Researcher: The surface to cover is a patch of strands, loops and helix on a limonene-1,2-epoxide hydrolase family protein from Sphingomonas, and the binder is a nanobody.

Target: MGAEETVLAFVAAWNALDQERIHALMADDIFYHNMPLKPVHGREAVKAHLDGWPVDACEWAVINIATKGNVVLTERVDRFVRGEDRITVPVMGAFEVADGRIVQWRDYFDMGALKPELR

Starting nanobody: QVQLQESGGGLVQAGGSLRLSCAASGTIVSKNNMGWYRQAPGKQREWVAGIVFNGETIYADFVKGRFTISRDNAKNTVFLQMNSLKPEDTAVYYCNRLFFPGGASSEPWGKGTQVTVSS

The two are predicted to dock like this:
């Protein structure tokens, strides 16, 4: 399975909240980095991290995708539901793929953005 | 229903310290990412500091090591220790849930606590 096809399958798995498929698409030694936070290394550690903040619904909306060799870049708007909260975040993602599995997953987003609720 | 009650603000000389508290109900502090925000007169509310569900802390660049976010999970309370205060830190300070990625938050907000730093 090619690099772009692997990342699109990962997006689809997230959109379905298919936990088994999400984890199956990760390499054993995956490097996961939400850039404002510390990186997480290894599939089991990533699973534990993601399970610590579950969501009720998820939409990763891919706007643009570009692939060079084993590297896949995505421009996304990620939406999710958690209890009463509805969250929308523009994200740039960088992925590296080996043997149909994600070995690198880095998400870039602006921590300074605050949606104004008072005007 | 989420309720947030900020306290600990006041008038302080430049270089001084304050400790802010945020008592939460209707949400579990240890199960969420929590943040402190501030709003100066005529400005947009801005993110100051965050504590992730796993205990990891993150800060806006302007903090430069002067503030420390913490929590007491048994009391369902978040704190902001503010040291080396500057007149530029004058604002109403709010706590809320922090939605990664992006620093977003949502209703409801508390009334906030006023911090005034004189030169």
């Amino acid at each position: 399975m090619g690099a772009e096809e692997t990342v699109l399958a990962f997006v689809a798995a997230w959109n379905a909240l298919d936990q088994e498929r999400i984890h199956a698409l990760m390499a054993d030694d995956i490097f996961y980095h939400n850039m404002p936070l510390k990186p997480v290394h290894g599939r089991e550690a990533v699973k534990a991290h993601l399970d610590g903040w579950p969501v009720d619904a998820c939409e990763w909306a891919v706007i643009n995708i570009a692939t060079k060799g084993n590297v896949v870049l995505t421009e996304r708007v990620d939406r999710f539901v958690r209890g009463e909260d509805r969250i929308t975040v523009p994200v740039m993602g960088a992925f590296e793929v080996a043997d149909g599995r994600i070995v690198q997953w880095r998400d870039y987003f602006d921590m300074g953005a605050l949606k104004p609720e008072l005007r | 229903q989420v309720q947030l009650q900020e306290s600990g603000g006041g008038l302080v000389q430049a270089g001084g310290s304050l400790r802010l508290s945020c008592a939460a109900s209707g949400t579990i502090v240890s199960k969420n990412n929590m943040g402190w925000y501030r709003q100066a007169p005529g400005k947009q509310r801005e993110w100051v500091a965050g504590i992730v569900f796993n205990g990891e802390t993150i800060y806006a660049d302007f903090v430069k090591g002067r503030f420390t976010i913490s929590r007491d999970n048994a009391k369902n309370t978040v704190f902001l220790q503010m040291n080396s205060l500057k007149p530029e830190d004058t604002a109403v300070y709010y706590c809320n849930r922090l939605f990664f990625p992006g620093g977003a938050s949502s209703e409801p907000w508390g009334k906030g606590t006023q911090v005034t730093v004189s030169s």

How do they meet?

Modeller: With each chain numbered sequentially, the binder's CDR1 reaches target Arg82, and CDR2 lies over target Leu37, Lys38 and Trp53. CDR3 runs across target Asp85, Ile87, Val89 and Phe109, while the framework covers target Met111 and Leu114. All the structures and binding effects here are computed, not measured.

Researcher: Taking that design as the baseline, what does G102F in CDR3 do?

Modeller: Predicted binding is weaker. Binder Gly102 just grazes target Val89, Phe109 and Asp110, and with phenylalanine the model cannot place the binder reliably. There may be too little room for a ring.

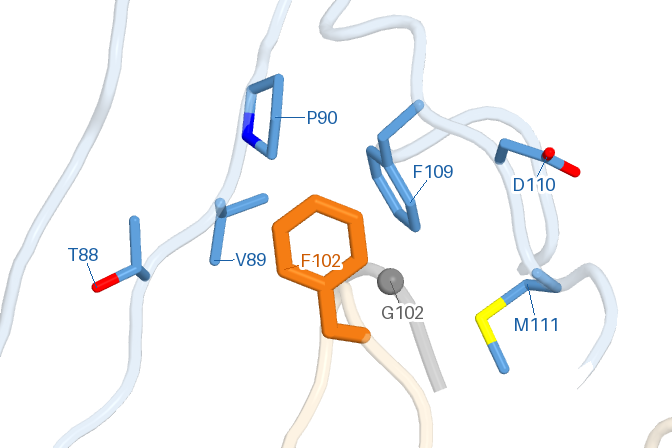
G102F near target Val89, Phe109 and Asp110, with the old side chain in gray, the new in orange and target residues in blue. The close-ups each come from a single predicted structure, whose polar contacts are dashed; only those that persist from model to model count as bonds in the text.

Researcher: And N33M, in CDR1?

Modeller: That mutant is far less likely to bind, by the model. Binder Asn33 only brushes target Trp53, and methionine leaves the docking uncertain. So light a contact doesn't explain so large a loss.

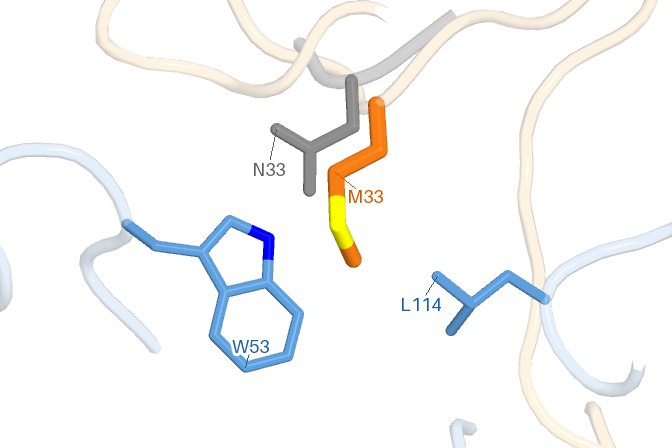
N33M with target Trp53 and Leu114.

Researcher: What about N32E, E56F, I58K and F99M together?

Modeller: The combination is predicted to be severely damaging. In the baseline, binder Asn32 hydrogen-bonds to target Arg82, Glu56 to the backbone of target Lys38, Ile58 rests on target Leu37, and Phe99 meets target Trp53, Asp85 and Ile87. The mutant has no dependable placement, and no single change can be blamed.

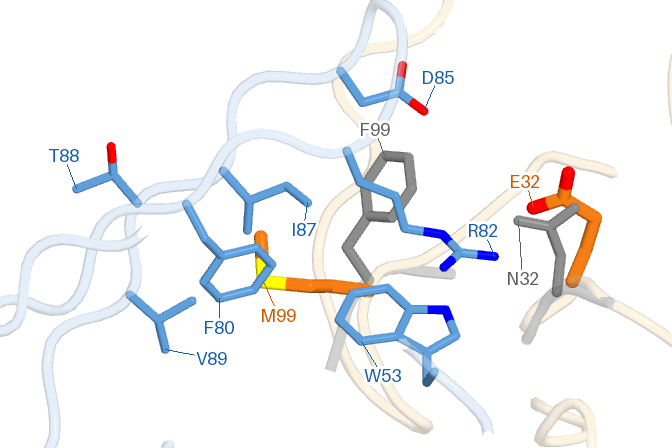
F99M and N32E laid onto the baseline pose, near target Trp53, Phe80, Arg82, Asp85 and Ile87.

Researcher: How does the mutant with F53I, P101F, G103I and S106N compare?

Modeller: It is predicted to be tolerated, about level with the baseline, which stays. The binder shifts. Its Ile53 loses target Trp53, and Phe101 meets target Leu37 where proline met Val89 and Phe109. Binder Ile103 gains target Ile87, Leu114 and Pro116, and Asn106 hydrogen-bonds with target Asp85 and Glu117, but binder Glu56 lets go of target Leu37 and Lys38. Gains and losses seem to cancel.

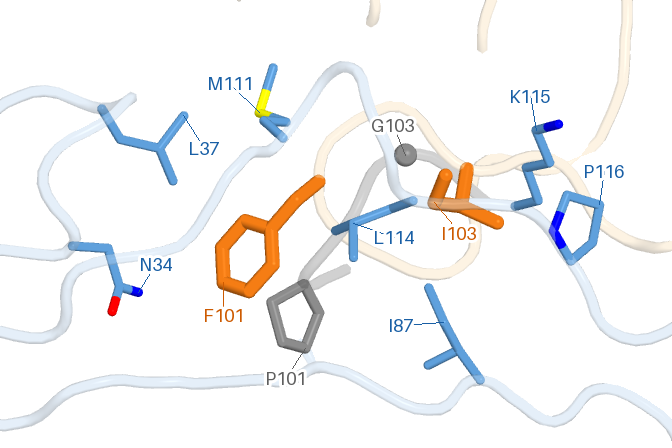
P101F and G103I, with the old binder laid onto the new pose, near target Leu37, Ile87, Leu114 and Pro116.

Researcher: What happens with N32L alone?

Modeller: The modelled interface deteriorates sharply, and the binder's position becomes uncertain. Leucine is about the size of asparagine, but its side chain cannot hydrogen-bond to target Arg82. That suggests this CDR1 position needs a suitable polar group.

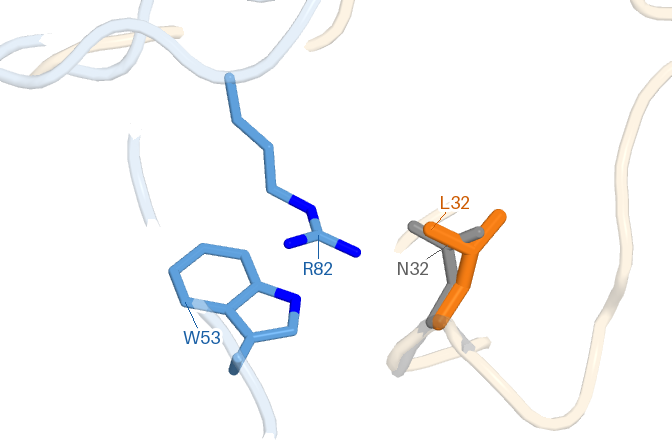
N32L laid onto the baseline pose, beside target Trp53 and Arg82.

Researcher: And F53H, I58V, F100I and P101K as a set?

Modeller: Predicted binding is stronger, and this becomes the baseline. Binder His53 keeps target Gly52 and Trp53, and Val58 keeps target Leu37. Binder Ile100 trades the phenylalanine's contact with target Met111 for a light touch on Asn34. Binder Lys101 lies along target Val89 and Phe109, as proline did, and adds salt bridges to target Asp78 and Asp107, despite the like charge of Arg76 nearby. Those bridges are a plausible source of the gain, though this mutant doesn't isolate them.

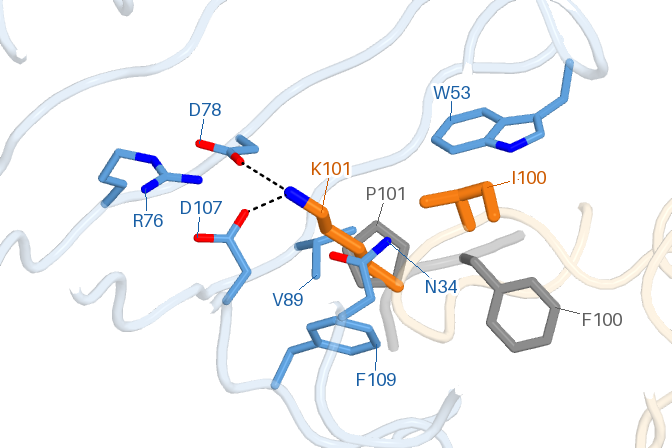
P101K and F100I among target Asn34, Arg76, Asp78, Val89, Asp107 and Phe109.

Researcher: What does S106Y do in CDR3?

Modeller: It is computed to be highly unfavorable. Binder Ser106 makes only glancing contact with target Asp85, and the tyrosine mutant finds no convincing arrangement. Asparagine was accepted here alongside other changes, so the ring's bulk may be the difficulty.

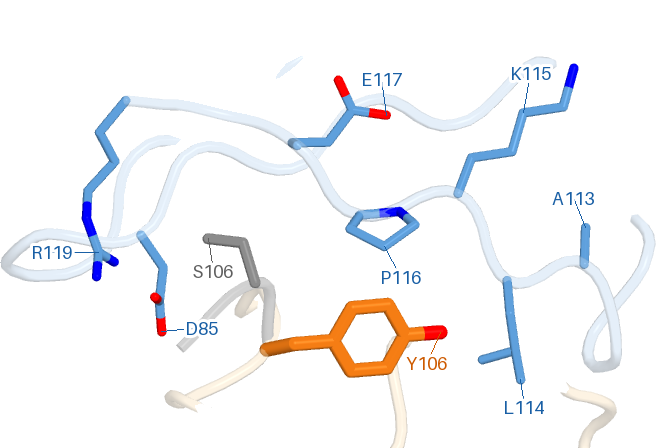
S106Y laid onto the baseline pose, near target Asp85, Leu114, Pro116 and Glu117.

Researcher: How about V52I, in CDR2?

Modeller: The modelled interface improves, so the baseline takes on isoleucine. Both the old and new side chains lean against target Leu37. The extra carbon may fit that hydrophobic neighbor more snugly while preserving valine's branched shape.

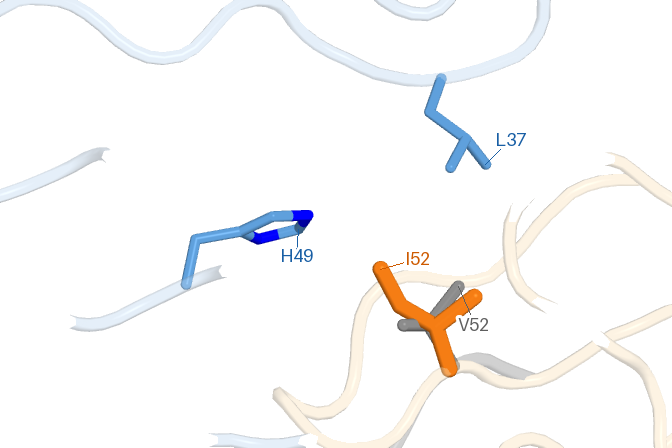
V52I beside target Leu37 and His49.

Researcher: Suppose E56Y, R97G, I100V and S105N are combined.

Modeller: Predicted binding is much weaker, with no trustworthy pose. In the baseline, binder Glu56 holds target Leu37 and Lys38, Ile100 skims target Trp53 and nearby residues, Arg97 forms a salt bridge with target Asp85, and Ser105 hydrogen-bonds to that same aspartate. Disturbing several polar anchors at once could explain it, but their shares cannot be separated.

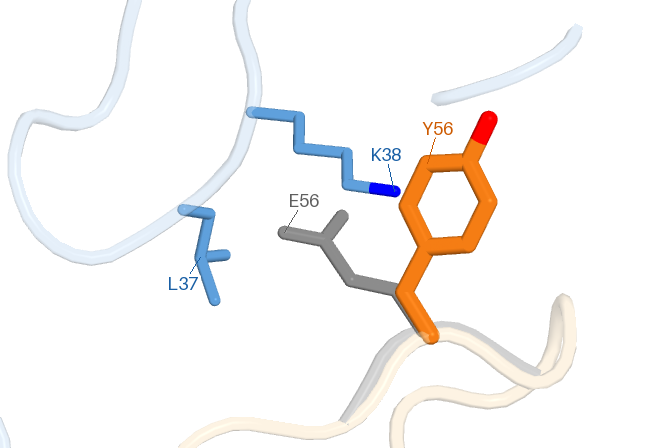
E56Y laid onto the baseline pose, next to target Leu37 and Lys38.

Researcher: What about L98M in CDR3?

Modeller: This mutant is more likely to bind, by the model, and is the new baseline. Binder Leu98 sits against target Met111, whereas methionine only grazes Met111 and Trp53. Its flexibility might ease the loop's fit, but the contacts don't account for the gain.

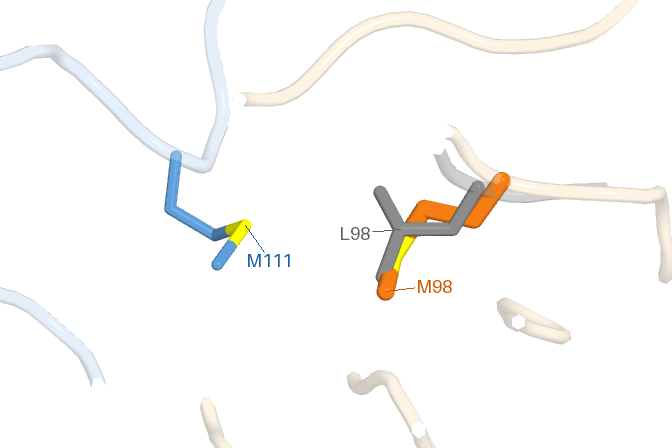
L98M with target Met111.

Researcher: And S105G?

Modeller: That change is computed to be unfavorable. Without its hydroxyl, binder position 105 loses the hydrogen bond to target Asp85. Binder Ser106 takes up that partner and Phe99 gains target Phe80, but framework Tyr37 loses target Leu114. The rearrangement apparently falls short of replacing the original bond.

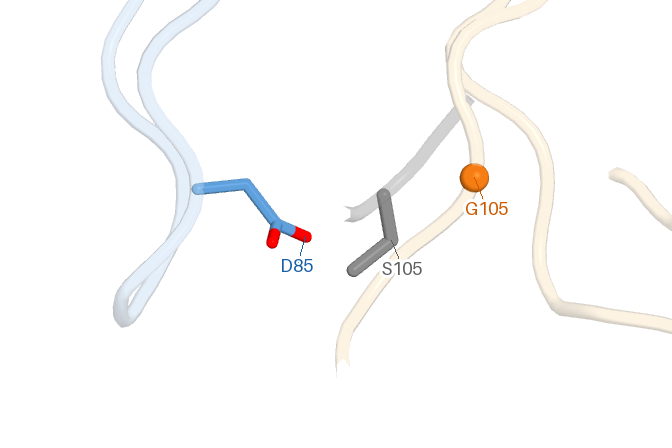
S105G beside target Asp85.

Researcher: What comes of K31L, K101L, G103R and S105P together?

Modeller: The mutant is much less likely to bind, by the model, and cannot be positioned with confidence. Binder Lys101 gives up the charge that pairs with target Asp78 and Asp107, and Ser105 its hydroxyl for target Asp85. Binder Lys31 and Gly103 had used their backbones to bond with target Arg82 and Ala113, respectively. Any of these changes could contribute.

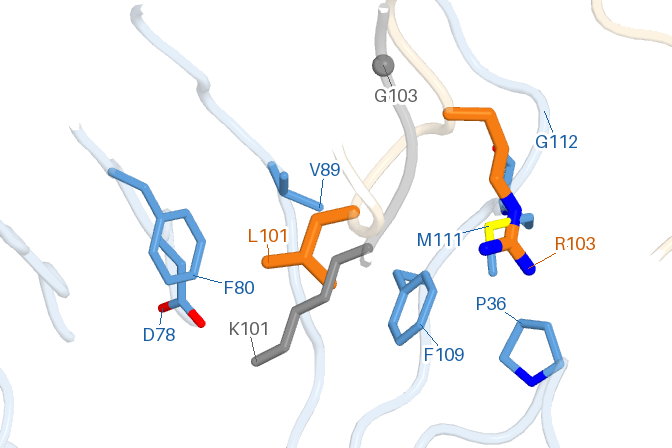
K101L and G103R laid onto the baseline pose, near target Asp78, Val89, Phe109 and Met111.

Researcher: How does G102Q fare?

Modeller: It is predicted to be very damaging. Binder Gly102 lies lightly against target Ile87, Val89, Asp110, Met111 and Ala113, while glutamine settles against Val89 alone. Since phenylalanine also did worse here, the loop probably needs glycine's small size or backbone freedom.

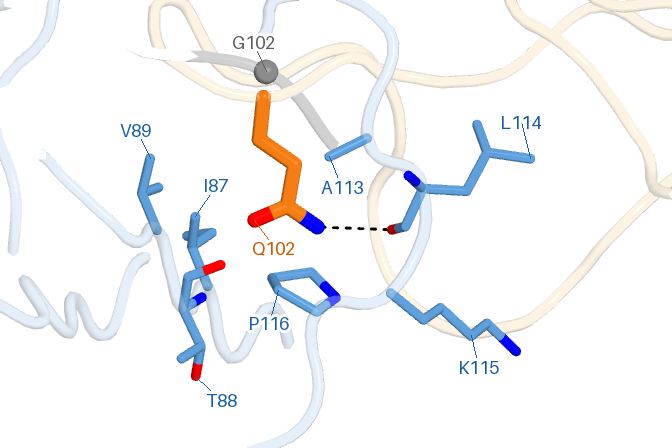
G102Q among target Ile87, Val89, Ala113 and Leu114.

Researcher: What about I52M?

Modeller: Predicted binding is far weaker. Methionine still touches target Leu37, as isoleucine does, so the contacts offer no explanation. Valine and isoleucine both branch close to the backbone, and that compact shape may matter more to CDR2 than hydrophobicity alone.

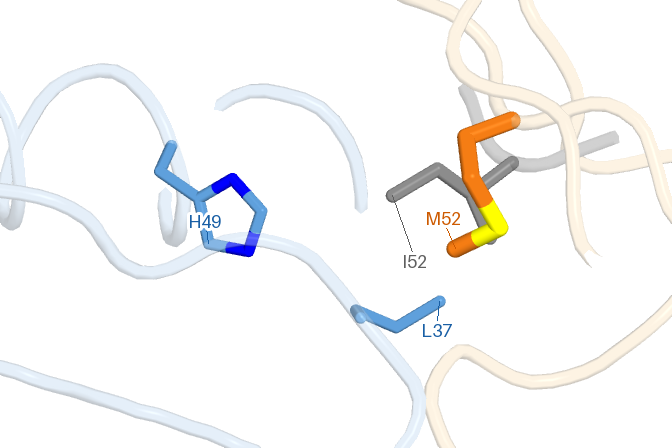
I52M beside target Leu37 and His49.

Researcher: And I28T with N33P, both in CDR1?

Modeller: The pair is predicted to be advantageous and joins the baseline. Binder position 28 has no consistent target contact either way, and Pro33 touches target Trp53 more lightly than asparagine did. Elsewhere, the backbone bond to target Arg82 passes from binder Lys31 to Met98. Binder Phe99 gains target Val55 and Phe80 while leaving Asp85, and binder Ile52 leaves target Leu37. Proline, unlike the flexible methionine, may stiffen CDR1 and help reseat its neighbors, but neither change can be credited alone.

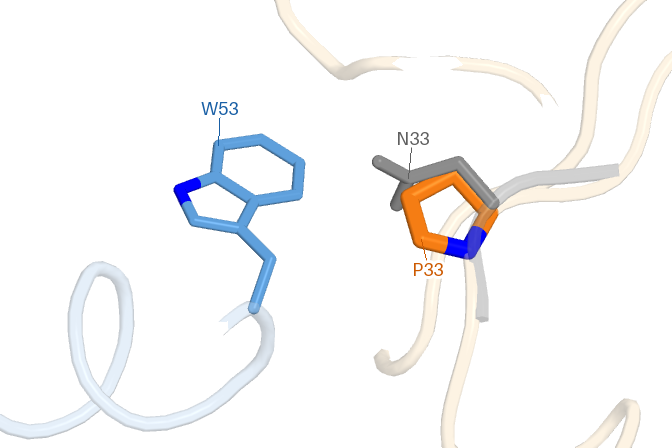
N33P next to target Trp53.

Researcher: What does K101G do?

Modeller: The modelled interface deteriorates greatly. Binder Lys101 lies along target Val89 and Phe109 and forms a salt bridge with Asp107, whereas glycine offers just a backbone hydrogen bond to target Gly112. Binder Phe99 gains target Arg82 and Ile100 moves from target Leu37 to Phe109, but binder His53 loses target His49 and Met98 its bond to Arg82. Both the lysine's charge and its hydrocarbon stem probably matter.

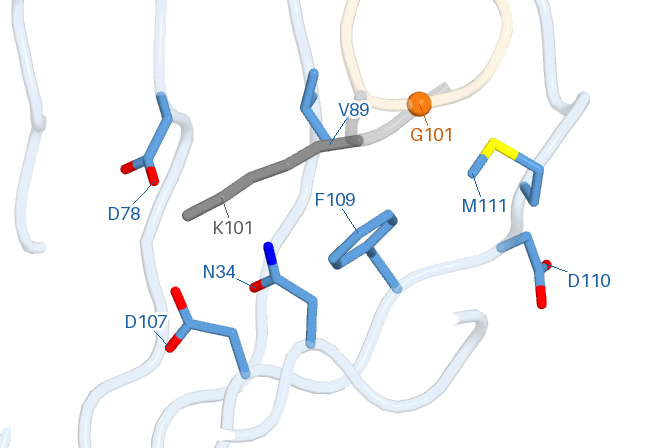
K101G among target Asp78, Val89, Asp107 and Phe109.

Researcher: Which design is best overall?

Modeller: The one carrying I28T, N33P, V52I, F53H, I58V, L98M, F100I and P101K. Its predicted binding is far stronger than the starting design's, and its interface is modelled with confidence.

Final nanobody: QVQLQESGGGLVQAGGSLRLSCAASGTTVSKNPMGWYRQAPGKQREWVAGIIHNGETVYADFVKGRFTISRDNAKNTVFLQMNSLKPEDTAVYYCNRMFIKGGASSEPWGKGTQVTVSS

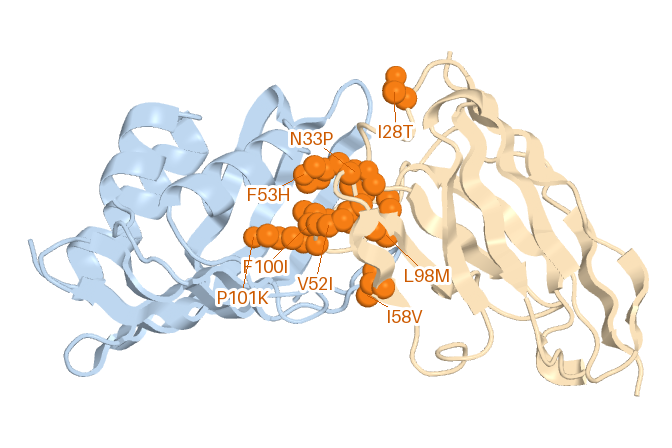
The whole final complex, with the target pale blue, the binder pale orange and side chains that differ from the start as orange spheres.

Researcher: So what does this target want from a binder?

Modeller: The predictions favor a CDR3 that combines hydrophobic contact with well-placed polar groups. Binder Lys101 crosses target Val89 and Phe109 to reach Asp107, while binder Arg97 and Ser105 hold target Asp85. Binder Phe99 covers target Val55, Phe80 and Ile87, Ile100 covers target Leu37 and Trp53, and the backbones of Met98 and Gly103 bond to target Arg82 and Ala113.

Around that core, binder His53 meets target His49 and Gly52, Glu56 and Val58 hold the target's Leu37 loop, and the framework's Tyr37, Arg45 and Trp47 cover target Met111 and Leu114. The predictions also favor a branched hydrophobic residue at binder position 52, asparagine at 32 and glycine at 102, though none is a firm contact in the final design. They go against stripping the side chain from 101 or 105, and against leucine at 32, methionine at 33 or 52, and tyrosine at 106.